Shaping a minibinder to a carrier domain

The target is a carrier domain-containing protein from a Verrucomicrobiota bacterium. Its site mixes leucine, valine and proline with serines, acidic groups and exposed loop backbone, so a binder must cover the nonpolar surface without leaving the polar groups buried and unpaired.

Target sequence: MELVVNAVADERGTQEIKGRIRQFVAQTLLFNEQDYPFENADSFLQKGVIDSLGVVELVTFVSQEFGVQVNPSEVTPENFDSVDQLAGYIHRKLAQERGGNCAGS

Starting binder: PPNSPEGKERARILRDLPIMLPLMIAAQKTYAKTRRKKAAGEGADKDKKLLNEILDALEDFADKVKSDDPTIKFNKWLVYDMVKRARKV

The binder meets this site with helices 1 and 3. All structures here are computed, as is every judgment of whether a change strengthens, weakens or maintains binding; nothing is measured. Changes always refer to the binder, and each variant is made from, and compared with, the best design so far, called the reference.

1. F74Y/D81N/A86L alters helix 3. F74 packs against target L45, V75, T76 and P77, D81 hydrogen-bonds to target S52, and A86 grazes target L53. The variant is a far poorer predicted binder, and the model cannot place it reliably. A hydroxyl in a largely nonpolar pocket, a weaker hydrogen-bond acceptor or extra bulk could each be responsible.

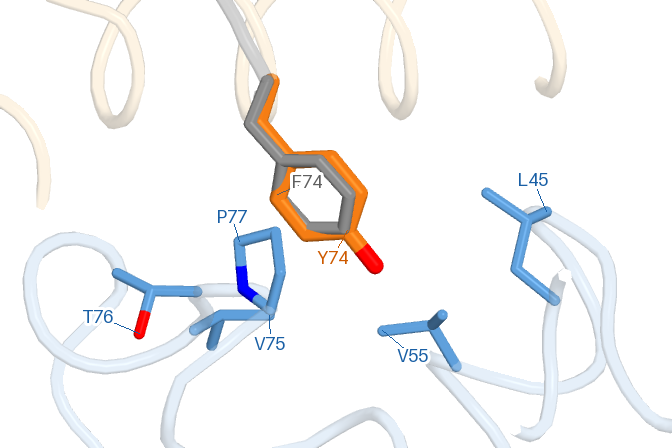
F74Y beside target L45, V55, V75, T76 and P77, with the old side chain gray, the new one orange and target residues blue. Here and below, any dashes link polar atoms that lie close in one sampled model; the text counts only contacts that most of the models share.

2. T34V replaces a helix 1 threonine that has no steady contact with the target. It is predicted to bind better and becomes the reference. The valine makes no lasting contact either, though binder L21 now reaches target V75. Exchanging a hydroxyl for a methyl may improve the binder's own packing, so the benefit is probably indirect.

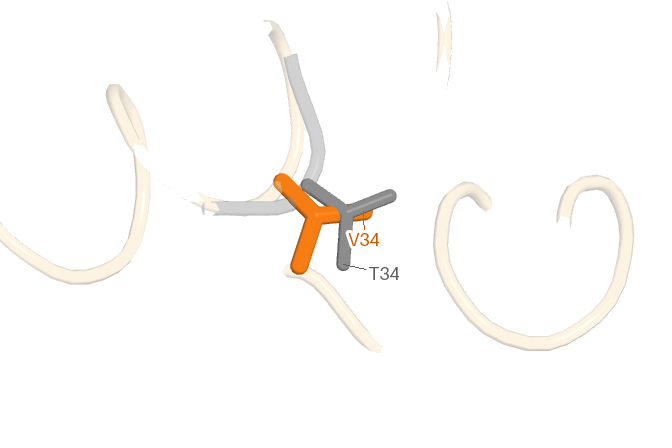
T34V, with no target residue near enough to draw.

3. Q28L/R85H changes two polar contacts. Q28 lies against target L53, V56 and E57 and hydrogen-bonds to E57, while R85 forms a salt bridge with target D51. The variant is much less likely to bind, by the model. Leucine keeps the packing but cannot hydrogen-bond, and the shorter, mostly neutral histidine only brushes target D51 and L53. Leaving both acids without these partners is the likely cost, though the shares cannot be separated.

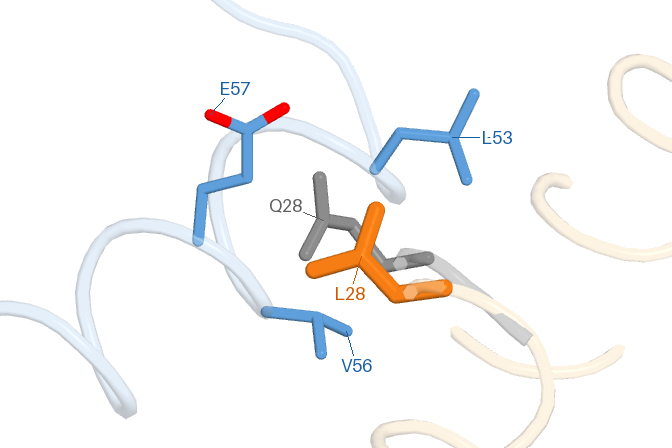
Q28L with target L53, V56 and E57.

4. D81E/A86L lengthens the aspartate that bonds to target S52 and enlarges the alanine resting on target L53. The pair is expected to hurt badly, and no dependable bound arrangement emerges. Both failed variants containing A86L also alter D81, so either crowding at 86 or a strict need for aspartate at 81 could explain them.

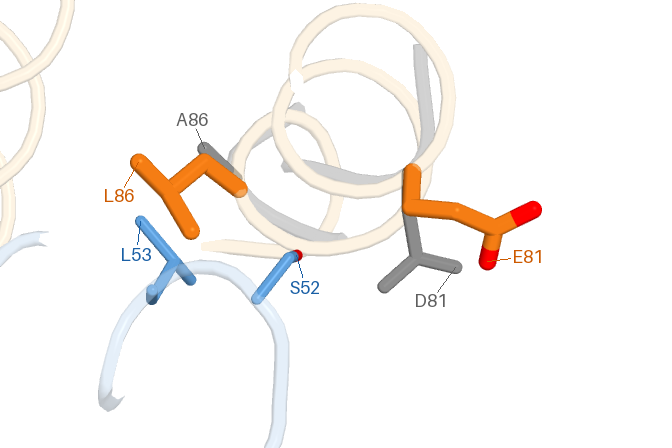
D81E/A86L laid onto the earlier design's pose, with target S52 and L53.

5. T71L/M82Q acts on both ends of the helix 3 contact. T71 touches target S73 and T76; M82 packs against target L53 and V56 and has a backbone hydrogen bond with target S52. The variant is predicted to bind far worse, with its position on the target uncertain. An amide plausibly suits that nonpolar patch poorly, but the larger residue at 71 may also contribute.

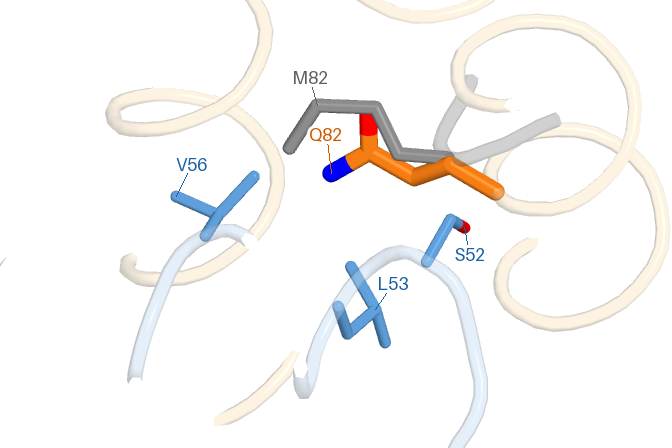
M82Q with target S52, L53 and V56.

6. R35K swaps a helix 1 arginine that leans on target F31. The result is a poorer predicted binder. Lysine makes no steady contact, and binder L21 loses target V75. A flat guanidinium can lie against an aromatic ring, which may help in this particular reference.

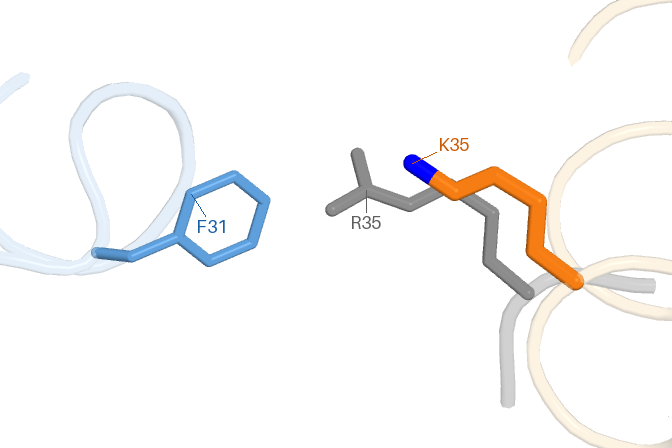
R35K with target F31.

7. N75H/M82I changes N75, which hydrogen-bonds to the backbone of target V75, and M82, on target L53 and V56. This variant is more likely to bind, by the model, and is the new reference. Binder H75 bonds to the backbone of both target P72 and V75. I82 keeps the backbone bond to target S52 and packs on S52 and L53, giving up V56, while binder L21 loses target V75. Better pairing of the target's exposed backbone is an attractive explanation, but neither change is tested alone.

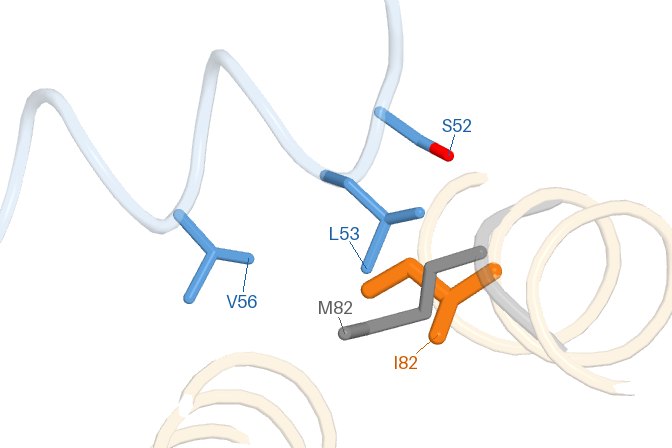
M82I with target S52, L53 and V56.

8. R35K/V79A changes two residues that have no steady target contact in this reference. The variant is predicted to bind about as well, and the reference stays. Neither new residue engages the target, and binder M24 slips off target V56. With the arginine already away from target F31, there may be little to lose at 35.

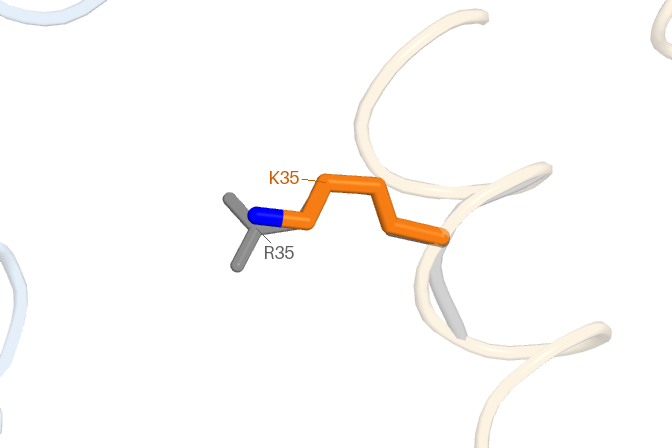
R35K, with no target residue within drawing range.

9. P18A/G43S/I82V changes a helix 1 proline that grazes target P72, a loop glycine without steady target contact, and the isoleucine on target S52 and L53. It is a better predicted binder and takes over as the reference. A18 and V82 keep their predecessors' contacts, S43 makes none, and binder H75 adds packing against target V75. Removing a proline may steady the helix, but the contacts single out no one change.

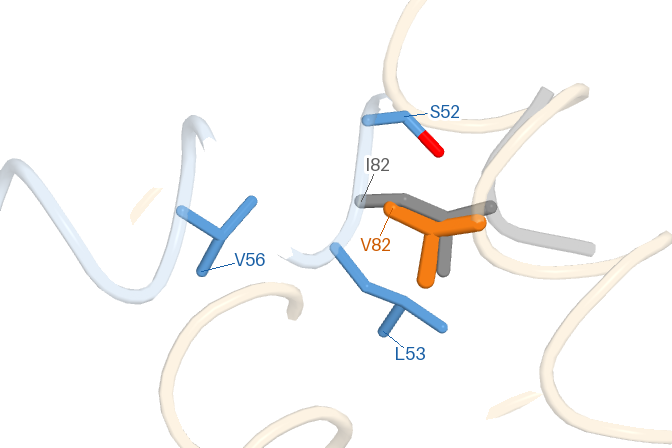
I82V with target S52, L53 and V56.

10. M24L/V82L puts leucine in place of M24, on target V56, and V82, on target S52 and L53. Predicted binding is essentially unchanged, so neither is kept. L24 still covers target V56, and L82 retains the backbone bond and the packing on target L53. A few contacts appear elsewhere, including binder R85 against target L53, without net benefit. Both positions seem to accept more than one aliphatic shape.

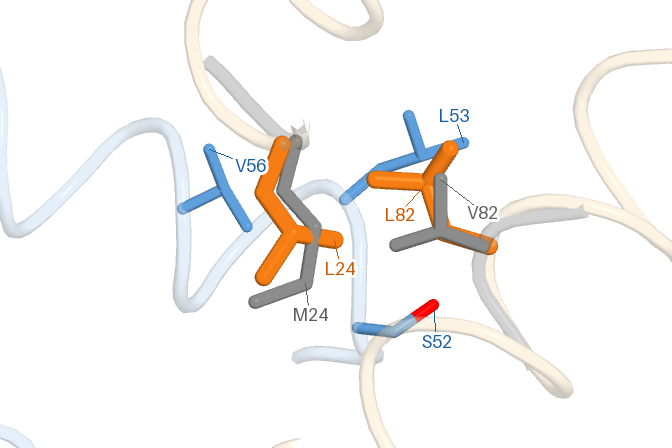
V82L and M24L with target S52, L53 and V56.

11. A18K/K29M changes two helix 1 residues that only skim target P72 and T60, respectively. The variant is about as likely to bind, by the model, and is set aside. K18 still skims target P72, and M29 has no steady contact. These rim positions probably leave their side chains mostly in solvent.

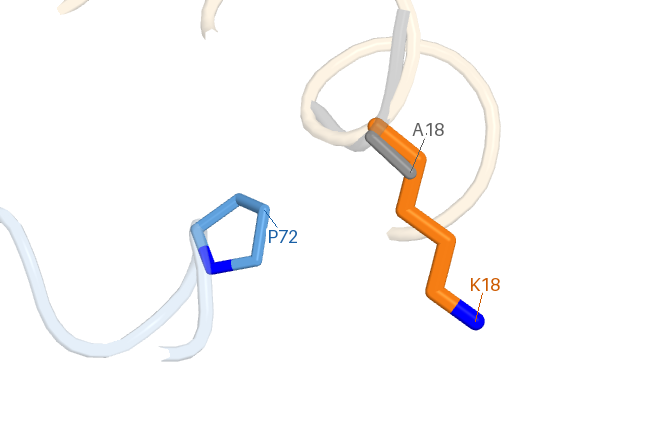
A18K with target P72.

12. M24L, now alone, replaces the methionine on target V56. It is expected neither to help nor to hurt, and the reference keeps methionine. Leucine takes over the contact, although binder I25 loses its own with V56. Nonpolar cover here appears to matter more than exact shape.

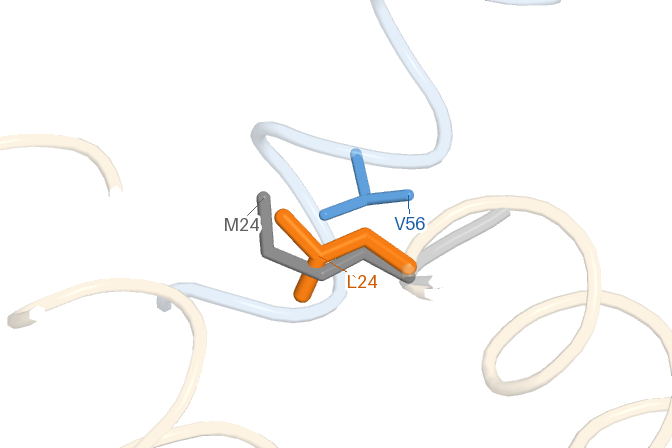
M24L with target V56.

13. L17N substitutes an amide for the leucine lying across target P72 and S73. The variant is predicted to bind worse. Asparagine touches only P72, and binder H75 loses its bond to the backbone of target V75. The leucine probably both covers the proline ring and helps hold the nearby hydrogen bonds in register.

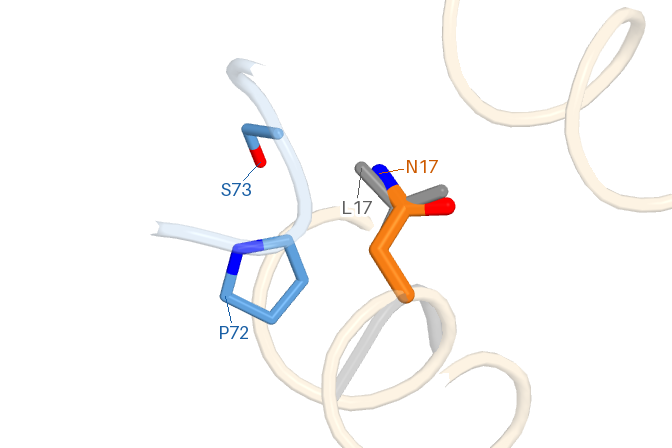
L17N with target P72 and S73.

14. L14D/L17F/L21V alters three successive turns of helix 1. L14 brushes target S73, L17 covers target P72 and S73, and L21 spans target V59 and P72. The combination is a much poorer predicted binder. D14 still brushes S73, but F17 and V21 each keep only P72. Binder F74 also loses target V75, and binder H75 its bond to the target P72 backbone. A bulky ring beside a shortened side chain may unseat this whole region, though the new charge cannot be excluded.

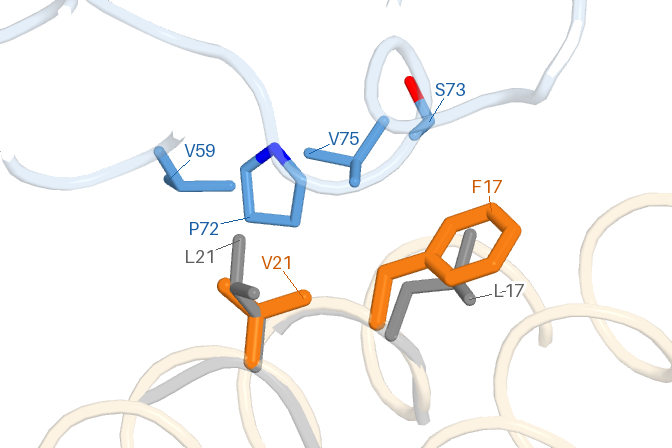
L21V and L17F with target V59, P72, S73 and V75.

15. I25L/E59L changes I25, which packs on target V56, and E59 in helix 2, which has no steady target contact. The variant is an equivalent predicted binder and is not adopted. L25 reaches target V59 as well as V56, while binder L59 stays clear of the target. An added contact need not bring a predicted gain.

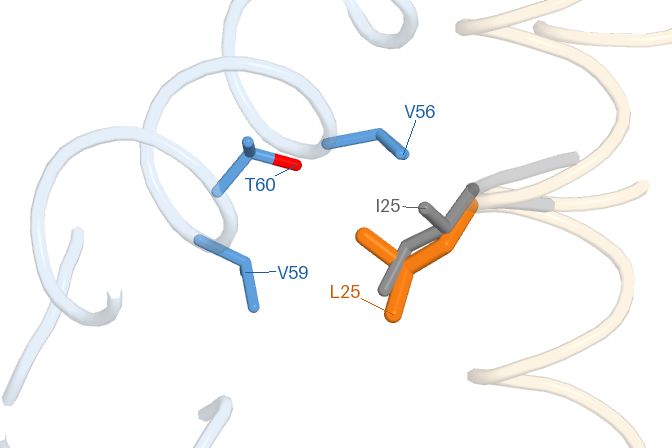
I25L with target V56, V59 and T60.

16. R35K is made where the arginine only grazes target F31. It is predicted to bind much as the reference does, which remains in place. Lysine again has no steady contact. The change is costly only in the reference where arginine packs on F31, suggesting that its effect depends on that contact.

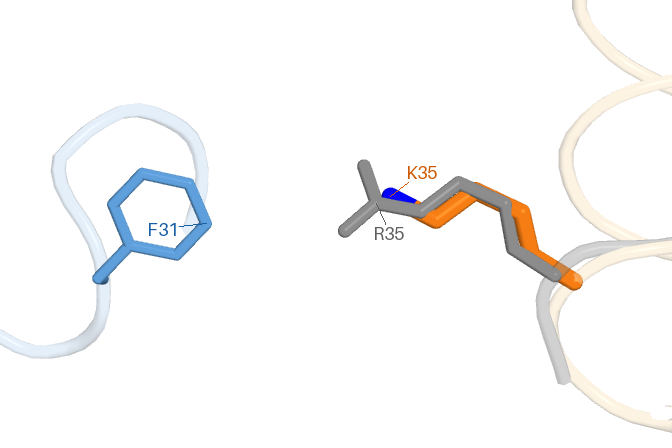
R35K with target F31.

The best design overall is variant 9, which carries P18A/T34V/G43S/N75H/M82V relative to the start. It is predicted to bind far better than the starting binder, with a confidently modelled interface.

Final binder: PPNSPEGKERARILRDLAIMLPLMIAAQKTYAKVRRKKAAGESADKDKKLLNEILDALEDFADKVKSDDPTIKFHKWLVYDVVKRARKV

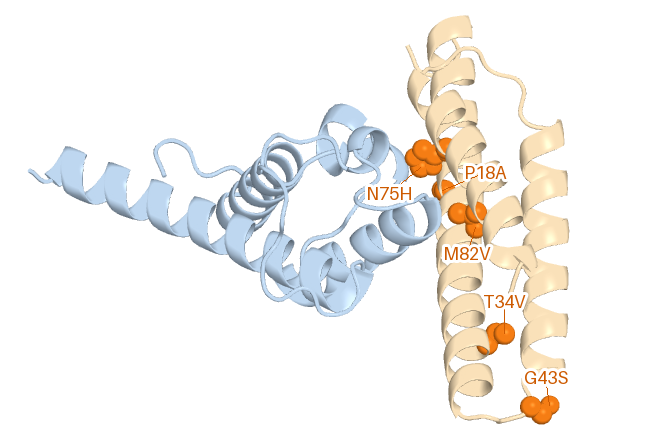
The final complex, with the target pale blue, the binder pale orange and side chains that differ from the start as orange spheres.

The predictions favor nonpolar cover held in register by a few polar bonds. On the binder's helix 1, they favor leucines at 17 and 21 over target P72 and V59, aliphatic residues at 24 and 25 on target V56, and Y31 on target L53. On helix 3, the best design sets F74 and W77 against target L45, L78 against target V55, and a hydrophobic residue such as valine or leucine at 82 against target L53. Its polar anchors are Q28 to target E57, H75 to the backbone of target P72 and V75, D81 to target S52, and R85 to target D51.

The model disfavors asparagine at 17 and, on evidence from combined changes only, removing the partners of the target's acids, reshaping the leucines of helix 1, altering D81 while enlarging A86, and adding polar groups at 74 or 82. Rim positions 18 and 29 appear tolerant, and a residue away from the interface, such as valine at 34, can still improve predicted binding.